A binder for the DUF2019 domain-containing protein from Prevotella faces a chemically mixed, largely helical surface, where aromatic and aliphatic groups lie among amides and charges. It must cover the nonpolar parts without stranding the polar ones.

Target sequence: MKKITSNDEALKLFEESSIKHSEASETGEYKKCNKNHDIIIACILYLYDSQQLKLLEPFLEHPHVGVRLWAAFVLLSIEREKAEEVLRDIQNGPYGILRGNALYTLKELEKGNLKFPWQWARKEKK

Starting design, a 65-residue minibinder: MRTRTIYARVVIYVDDETKDVYVLLRVPEDLDVEKIIERAIEEAREQYPGADVVHVSLSDANPEN

A model of the two together, with the target as the first chain:
């Protein structure tokens, strides 16, 4: 696991890993997909702990769909309307399997069941 | 009918812990993503009945390229 030491590093890794996750999701490289998923979660947790999730806002307009997907997921917690619009655009766009990730997020949001990585990705036994 | 393989990472919450359940699905190539998600959750709940699903991530797992 890479150690994240700054907000700038977290943002760079978030962007890089969101792209790699998306590309691996479409090429069937699921081990690479899982690796980058873990990196993305670590970036999210770093930014959450720093109270800097807002720094992801520009990524809602990123040219790569993978970056928009992950940023919108996280930003549902602080900018729901903007983030929800991005997720709906992804769901209705030509993005293959990534549409399923957007769909799941929106369905859980509508039910009031959506949980964020800082709620489930931490090992509380420590 | 052409099929594709979908790999799903289903994160569940059980007894104040999270677990990753990895599901490999073979589905018709044109199956709606909504149905793919339903199958992934169903498979995870066969392994952990009553599990609280907190996250699902899908990817293609096409071994033939």
């Amino acid at each position: 696991m890479k150690k994240i030491t700054s907000n700038d590093e977290a943002l760079k890794l978030f962007e890089e890993s969101s792209i790699k996750h998306s590309e691996a999701s479409e090429t069937g490289e699921y081990k690479k997909c899982n690796k980058n998923h873990d990196i993305i979660i670590a970036c999210i947790l770093y930014l959450y702990d720093s109270q800097q999730l807002k720094l992801l806002e520009p990524f809602l307009e990123h040219p790569h769909v993978g970056v928009r997907l992950w940023a919108a997921f996280v930003l549902l917690s602080i900018e729901r309307e903007k983030a929800e619009e991005v997720l709906r655009d992804i769901q209705n766009g030509p993005y293959g399997i990534l549409r399923g990730n957007a769909l799941y997020t929106l369905k859980e949001l509508e039910k009031g069941n959506l949980k964020f990585p800082w709620q489930w990705a931490r090992k509380e036994k420590k | 009918m052409r099929t594709r393989t979908i790999y799903a990472r289903v994160v569940i919450y059980v007894d104040d812990e999270t677990k990753d359940v990895y599901v490999l699905l073979r589905v018709p190539e044109d199956l709606d993503v909504e149905k793919i998600i339903e199958r992934a959750i169903e498979e995870a709940r066969e392994q952990y009945p009553g599990a609280d699903v907190v996250h699902v991530s899908l990817s293609d797992a096409n071994p033939e390229n």

Nothing here is measured in a laboratory: structures and outcomes alike are computed. The starting design, which the prediction cannot place reliably on the target, is the first running best. Every change is in the binder.

## Design 1: V33H

For binding to the target, V33H is predicted to be inconsequential. With valine or polar histidine at this position in helix 1, the binder's placement stays uncertain. Valine remains.

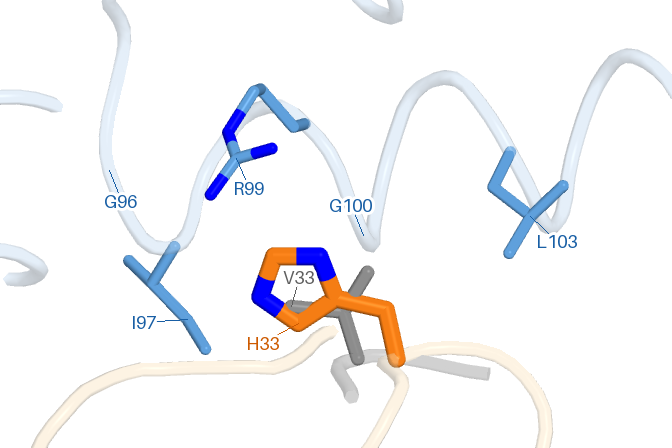
V33H near target G96, I97, R99, G100 and L103, with the old side chain gray, the new one orange and target residues blue. Each close-up shows one of several predicted models, with close polar atoms joined by dashes; the discussion ignores those that don't recur across predictions.

## Design 2: V53D, S57Y

Under V53D and S57Y, predicted binding is essentially unaffected. An acid and an aromatic ring on strand 3 yield no dependable contacts, and neither is kept.

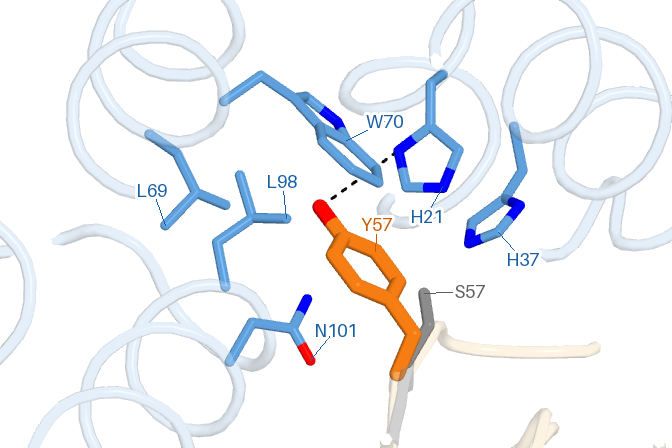
S57Y near target H21, H37, W70 and N101.

## Design 3: I6F, E17R, S57T

The modeled complex suggests that I6F, E17R and S57T do not appreciably change binding. With a change on each strand, the binder still lacks a settled position. The starting design stays.

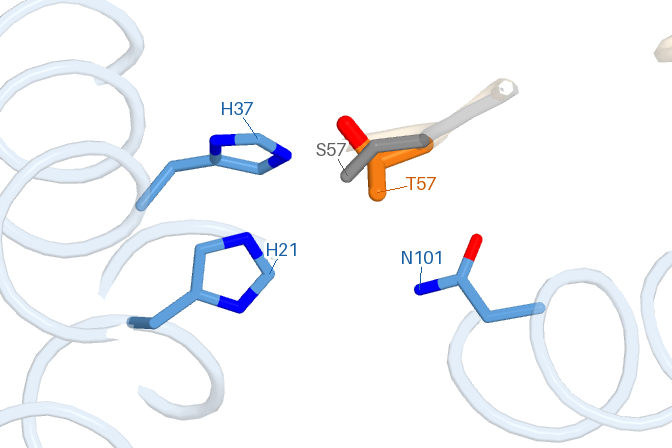
S57T near target H21, H37 and N101.

## Design 4: V53E, L58T

V53E with L58T is predicted to be harmful. Both make strand 3 more polar, but no trustworthy contacts exist to explain the decline. Both are dropped.

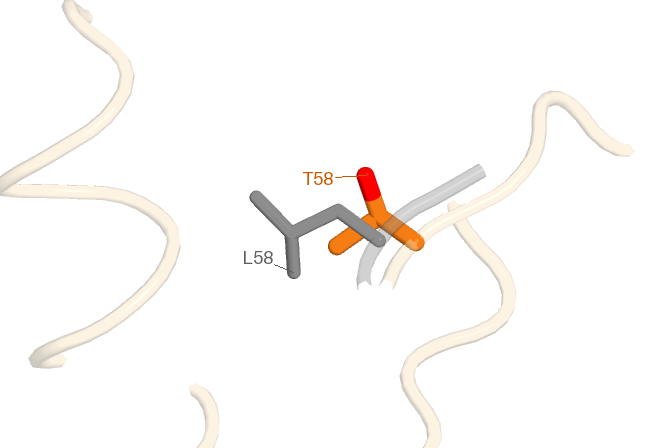
L58T, with the old binder laid onto the new pose and no target residue close enough to draw.

## Design 5: V33F

Under V33F, predicted binding is better. The binder now takes a defined position, with its F33 against target I97, R99 and G100. Glycine has no side chain and plausibly leaves room for a flat nonpolar ring, which valine is too short and histidine too polar to replace. This becomes the running best.

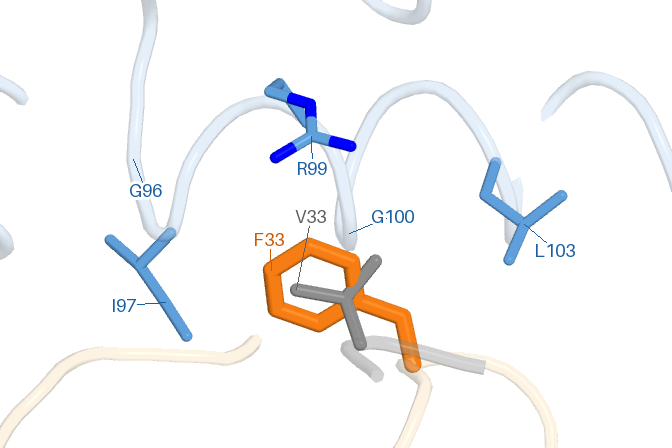
V33F near target I97, R99 and G100.

## Design 6: R9Q, I37Y, D60L

The model suggests that R9Q, I37Y and D60L loosen binding. On strand 1, binder R9 forms a salt bridge with target D38 and hydrogen bonds to H37 and the N34 backbone. Glutamine merely touches H37, and binder D20 now lies near the like-charged D38. These costs may outweigh the new contacts of L60 with target E26 and I97, while Y37 still meets target Y104. None is kept.

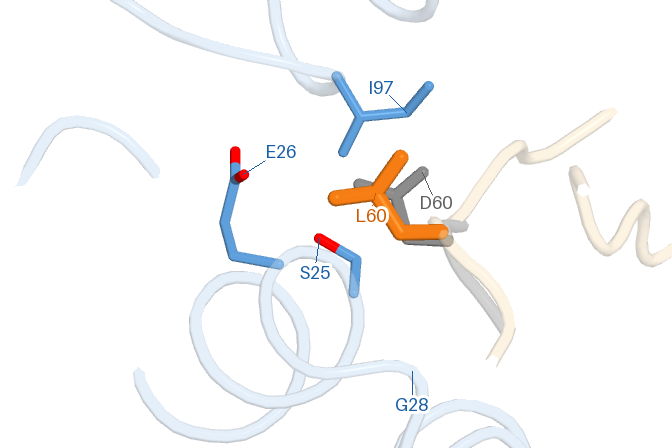
D60L near target S25, E26, G28 and I97.

## Design 7: V56I, A61G

For predicted binding, V56I and A61G are inconsequential. Binder residue 56 rests against target Y104 either way, and loop residue 61 still only grazes target G28. The running best stands.

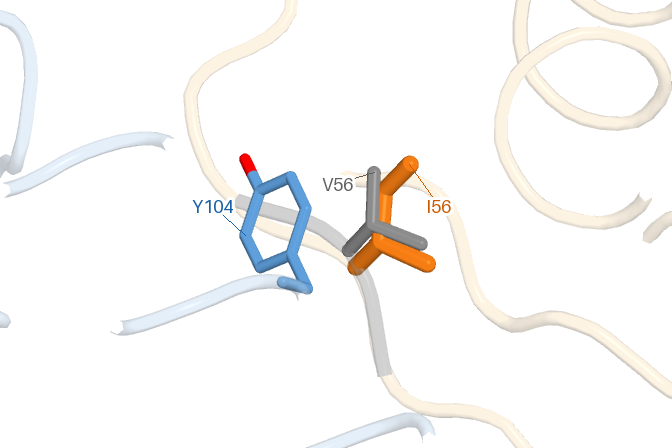
V56I beside target Y104.

## Design 8: F33E, L58N

Under F33E and L58N, predicted binding is far worse. Binder F33 and L58 both cover target I97 and G100, and with polar replacements no reliable placement survives. Uncovering this patch is a likely cause, though the two changes cannot be separated. Both are discarded.

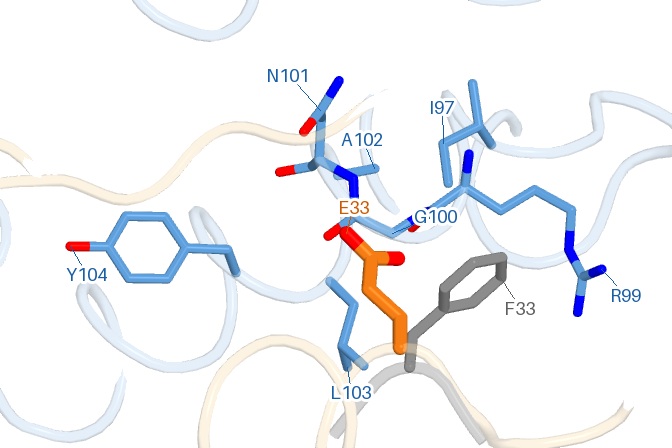
F33E laid onto the earlier design's pose, near target I97, R99, G100 and L103.

## Design 9: I6F, R9M, A61L

The model suggests that I6F, R9M and A61L weaken binding, and placement again becomes uncertain. Methionine cannot reproduce arginine's polar bonds to target N34, H37 and D38. Added bulk where binder I6 and A61 brush target I97 and G28 may also matter. None is retained.

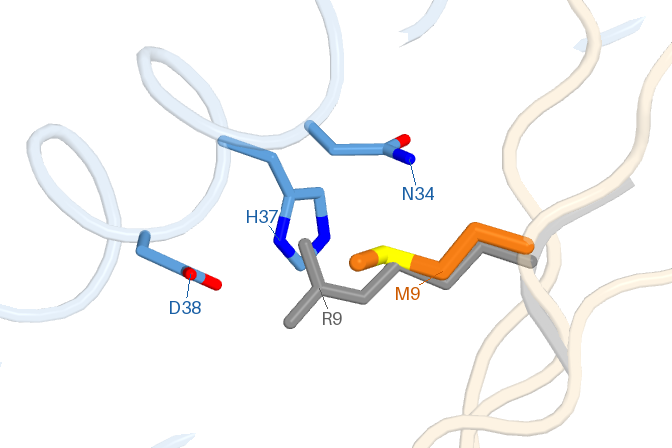
R9M near target N34, H37 and D38.

## Design 10: H55L

H55L is computed to be harmful. Binder H55 lies against target F73 and W120. Leucine keeps W120, exchanges F73 for H37, and gains a backbone hydrogen bond to Y104. These contacts do not explain the loss. Histidine stays.

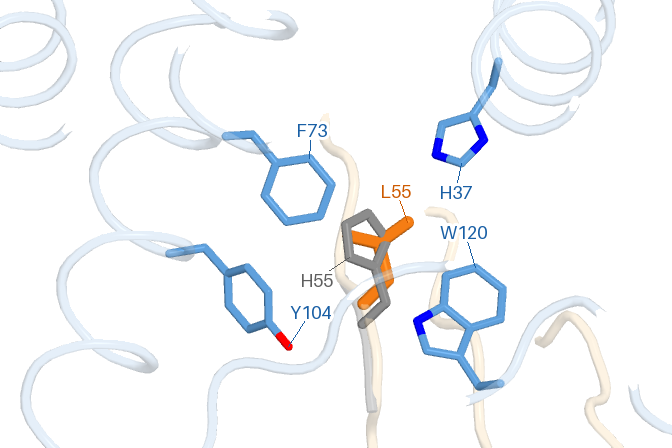
H55L near target H37, F73, Y104 and W120.

## Design 11: V54L

Under V54L, predicted binding is better. Binder V54 meets target K115 and W120, whereas leucine meets only W120. The longer side chain may fit the indole ring better, though the contacts alone show no gain. This is the new running best.

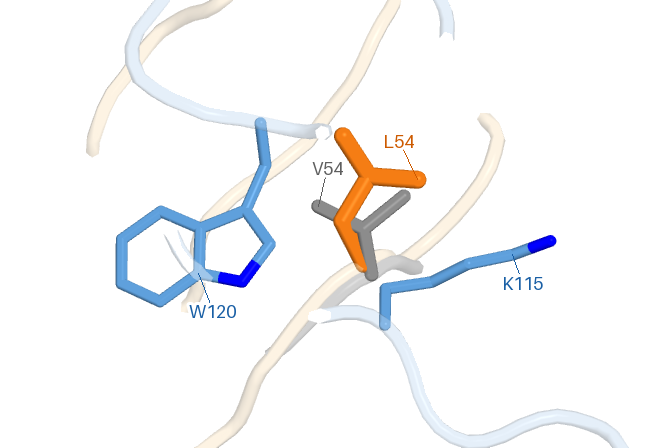
V54L near target K115 and W120.

## Design 12: Y13H, E34L, L58F

The model suggests that Y13H, E34L and L58F loosen binding. F58 preserves leucine's contacts, L34 leans on target K107, and H13 loses a faint contact with target K123. Binder Y22 leaves target N34 while binder I37 gains L103. No single cause stands out, and all three are dropped.

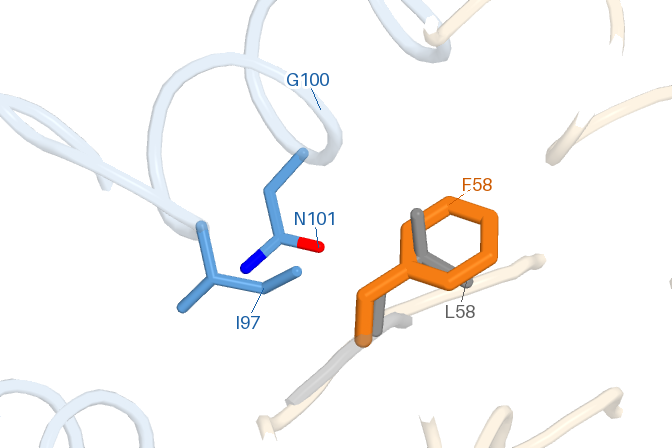
L58F near target I97, G100 and N101.

## Design 13: Y7N, S57T

Y7N with S57T is predicted to be beneficial. Binder N7 keeps tyrosine's contact with target Y30 and its hydrogen bond to N34. Where S57 only skims the target, T57 presses against H37 and hydrogen bonds to it, perhaps steadied by its branched side chain. Binder L24 and H55 also gain target Y30 and F73, although L58 leaves G100 and D20 approaches D38. Both changes carry forward, with the credit unresolved.

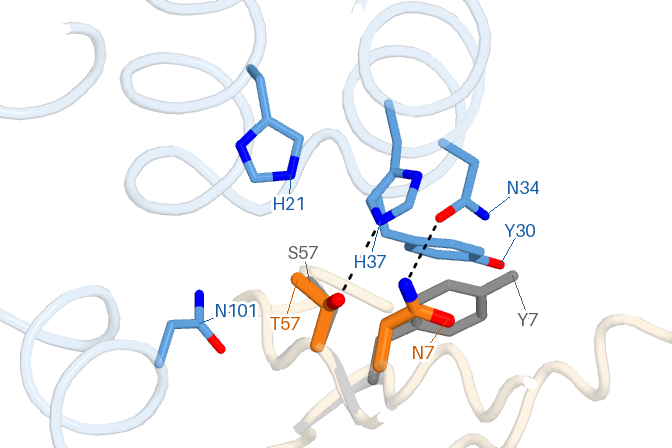
Y7N and S57T near target Y30, N34 and H37.

## Design 14: Y13E, F33Y, L54A

Under Y13E, F33Y and L54A, predicted binding is worse. E13 gains a salt bridge to target K115, and Y33 adds a hydrogen bond to the target's G96 backbone. However, the binder's N7 loses its bond to target N34, its E34 loses a salt bridge to K107, and alanine offers W120 less surface. These losses may outweigh the gains. None is kept.

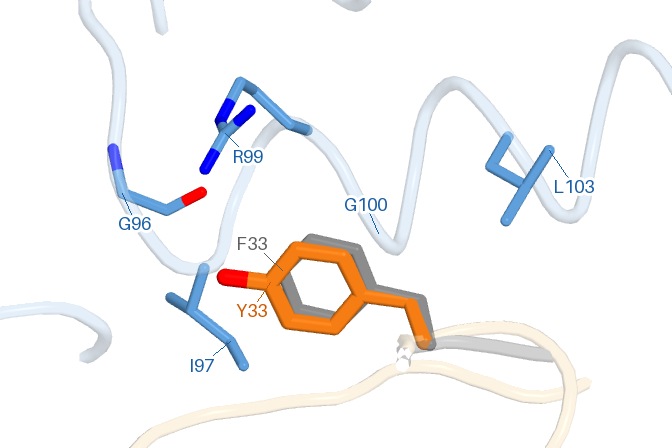
F33Y near target G96, I97, R99 and G100.

## Design 15: F33W, I37T

The model suggests that F33W and I37T greatly loosen binding. Tryptophan keeps target I97 and G100 and reaches G96 and L103, but leaves R99. Threonine still meets target Y104, with a smaller, more polar side chain. An oversized ring, poorer cover for Y104, or both could be responsible. The running best stands.

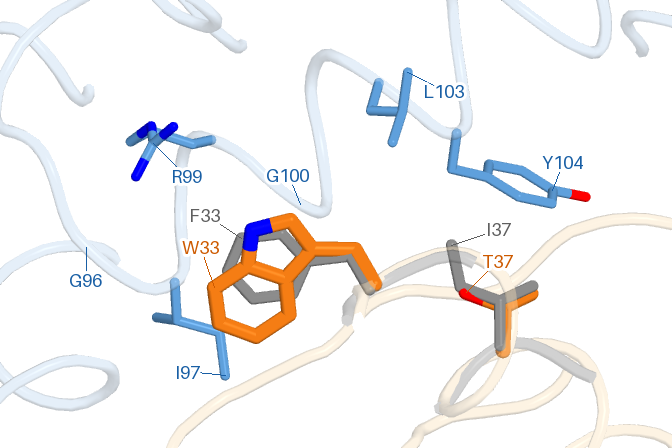
F33W and I37T near target I97, G100, L103 and Y104.

## Design 16: V11Q, L58D

V11Q with L58D is predicted to be very harmful. Binder V11 sits against target W120, and L58 against I97. With an amide and an acid there, the binder has no dependable position, consistent with these surfaces favoring nonpolar partners. Both are discarded.

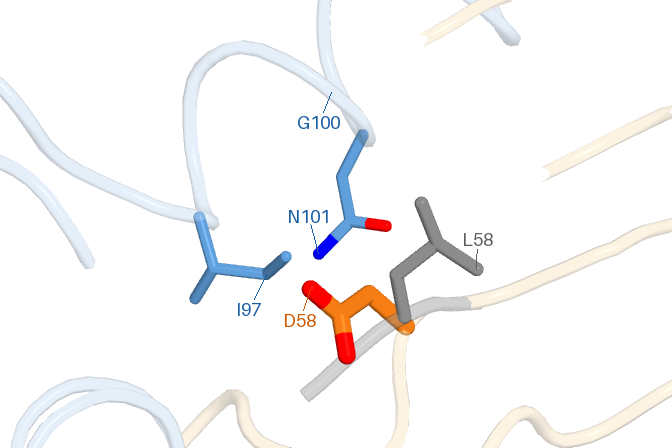
L58D laid onto the earlier design's pose, near target I97, G100 and N101.

## Design 17: L54Y, A61R

Under L54Y and A61R, predicted binding is about the same. Y54 keeps target W120 and adds K115 and a backbone hydrogen bond to Y104, while R61, like alanine, touches Y30. Binder I6 and L58 gain target I97 and G100, but N7 loses Y30 and N34, so the effects may cancel. Neither change is adopted.

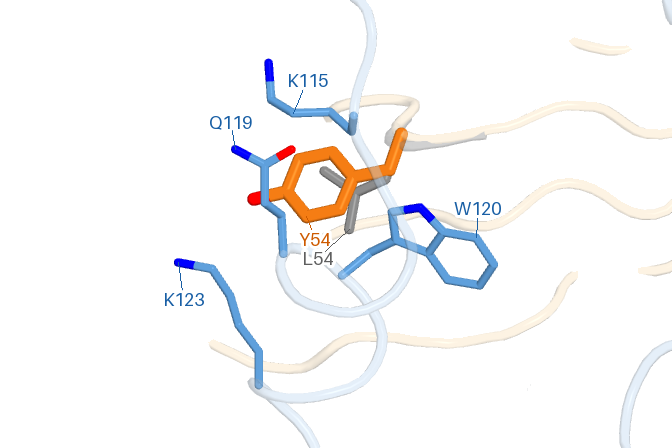
L54Y near target K115, Q119, W120 and K123.

## Design 18: H55N, S59N, D60N

The model suggests that H55N, S59N and D60N tighten binding. N60 keeps the backbone pairing with target S25, adds hydrogen bonds to the backbone of S25 and E26, and touches I97. Unlike aspartate, its amide can donate to carbonyls, a plausible but unisolated source of the gain. N59 retains target S25 and C33. N55 keeps W120 but gives up F73 and Y104, and binder T57 loses its hydrogen bond to H37. All three carry forward.

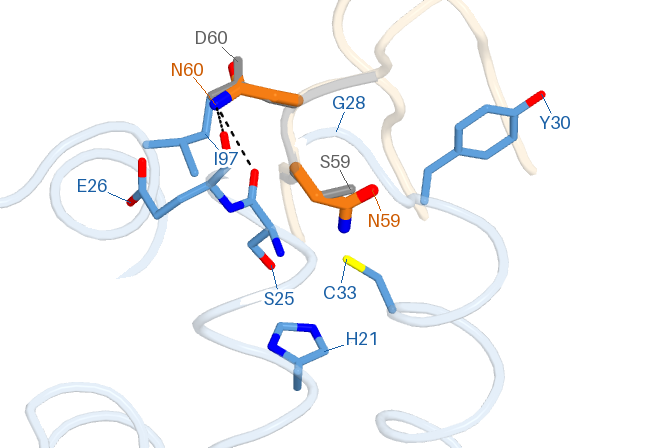
D60N and S59N near target S25, E26, C33 and I97.

## Design 19: N7Q, A61V

For predicted binding, N7Q with A61V is beneficial. Binder N7 by now only touches target Y30, whereas the longer glutamine restores the hydrogen bond to N34. Valine may cover Y30 more fully than alanine, as binder residues 7 and 24 leave that ring. Either change could contribute, and both are kept.

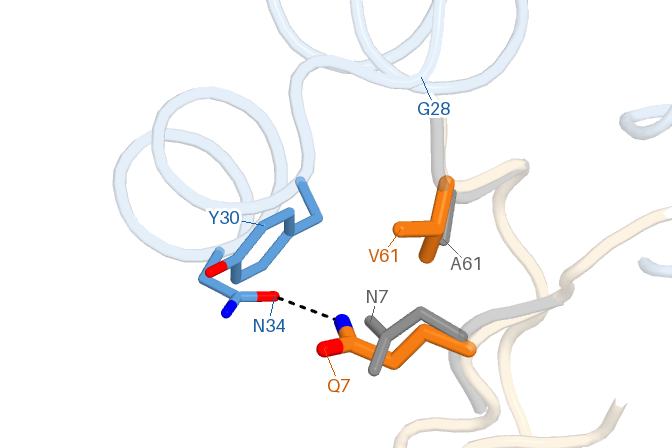
N7Q and A61V near target G28, Y30 and N34.

## What the target asks of a binder

Design 19 is the overall best, with a confidently modeled interface and predicted binding far better than at the start. It carries Y7Q, V33F, V54L, H55N, S57T, S59N, D60N and A61V.

Final sequence: MRTRTIQARVVIYVDDETKDVYVLLRVPEDLDFEKIIERAIEEAREQYPGADVLNVTLNNVNPEN

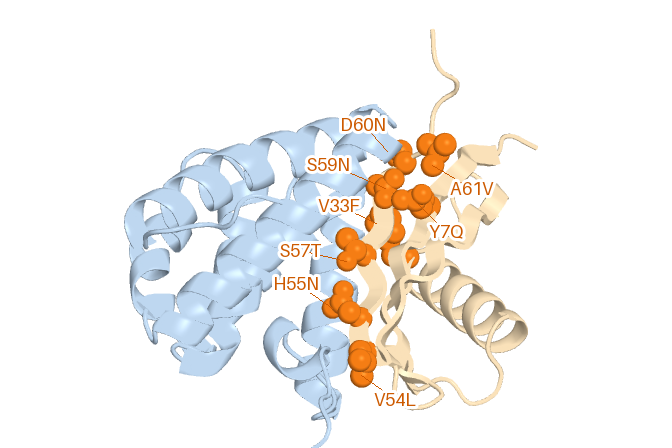
The final complex, with the target pale blue, the binder pale orange and side chains that differ from the start as orange spheres.

The predictions favor nonpolar cover for the target's I97 and G100 patch, supplied by phenylalanine at binder position 33 and leucine at 58. They also favor aliphatic side chains at binder 11 and 54 against target W120, and at 37 and 56 against Y104. Only F33 and L54 earn their credit through single changes.

Around these, the favored designs place arginine at binder 9 toward target D38, glutamine at 7 toward N34, glutamate at 34 toward K107, and asparagine at 60 toward the S25 and E26 backbone. Threonine at 57 and valine at 61 cover target H37 and Y30.

The predictions argue against leucine at binder 55 and, on the evidence of combined changes only, against removing R9, putting polar residues at 11 or 58, or replacing F33 with an acid or a larger ring. Extra contacts alone do not ensure better predicted binding.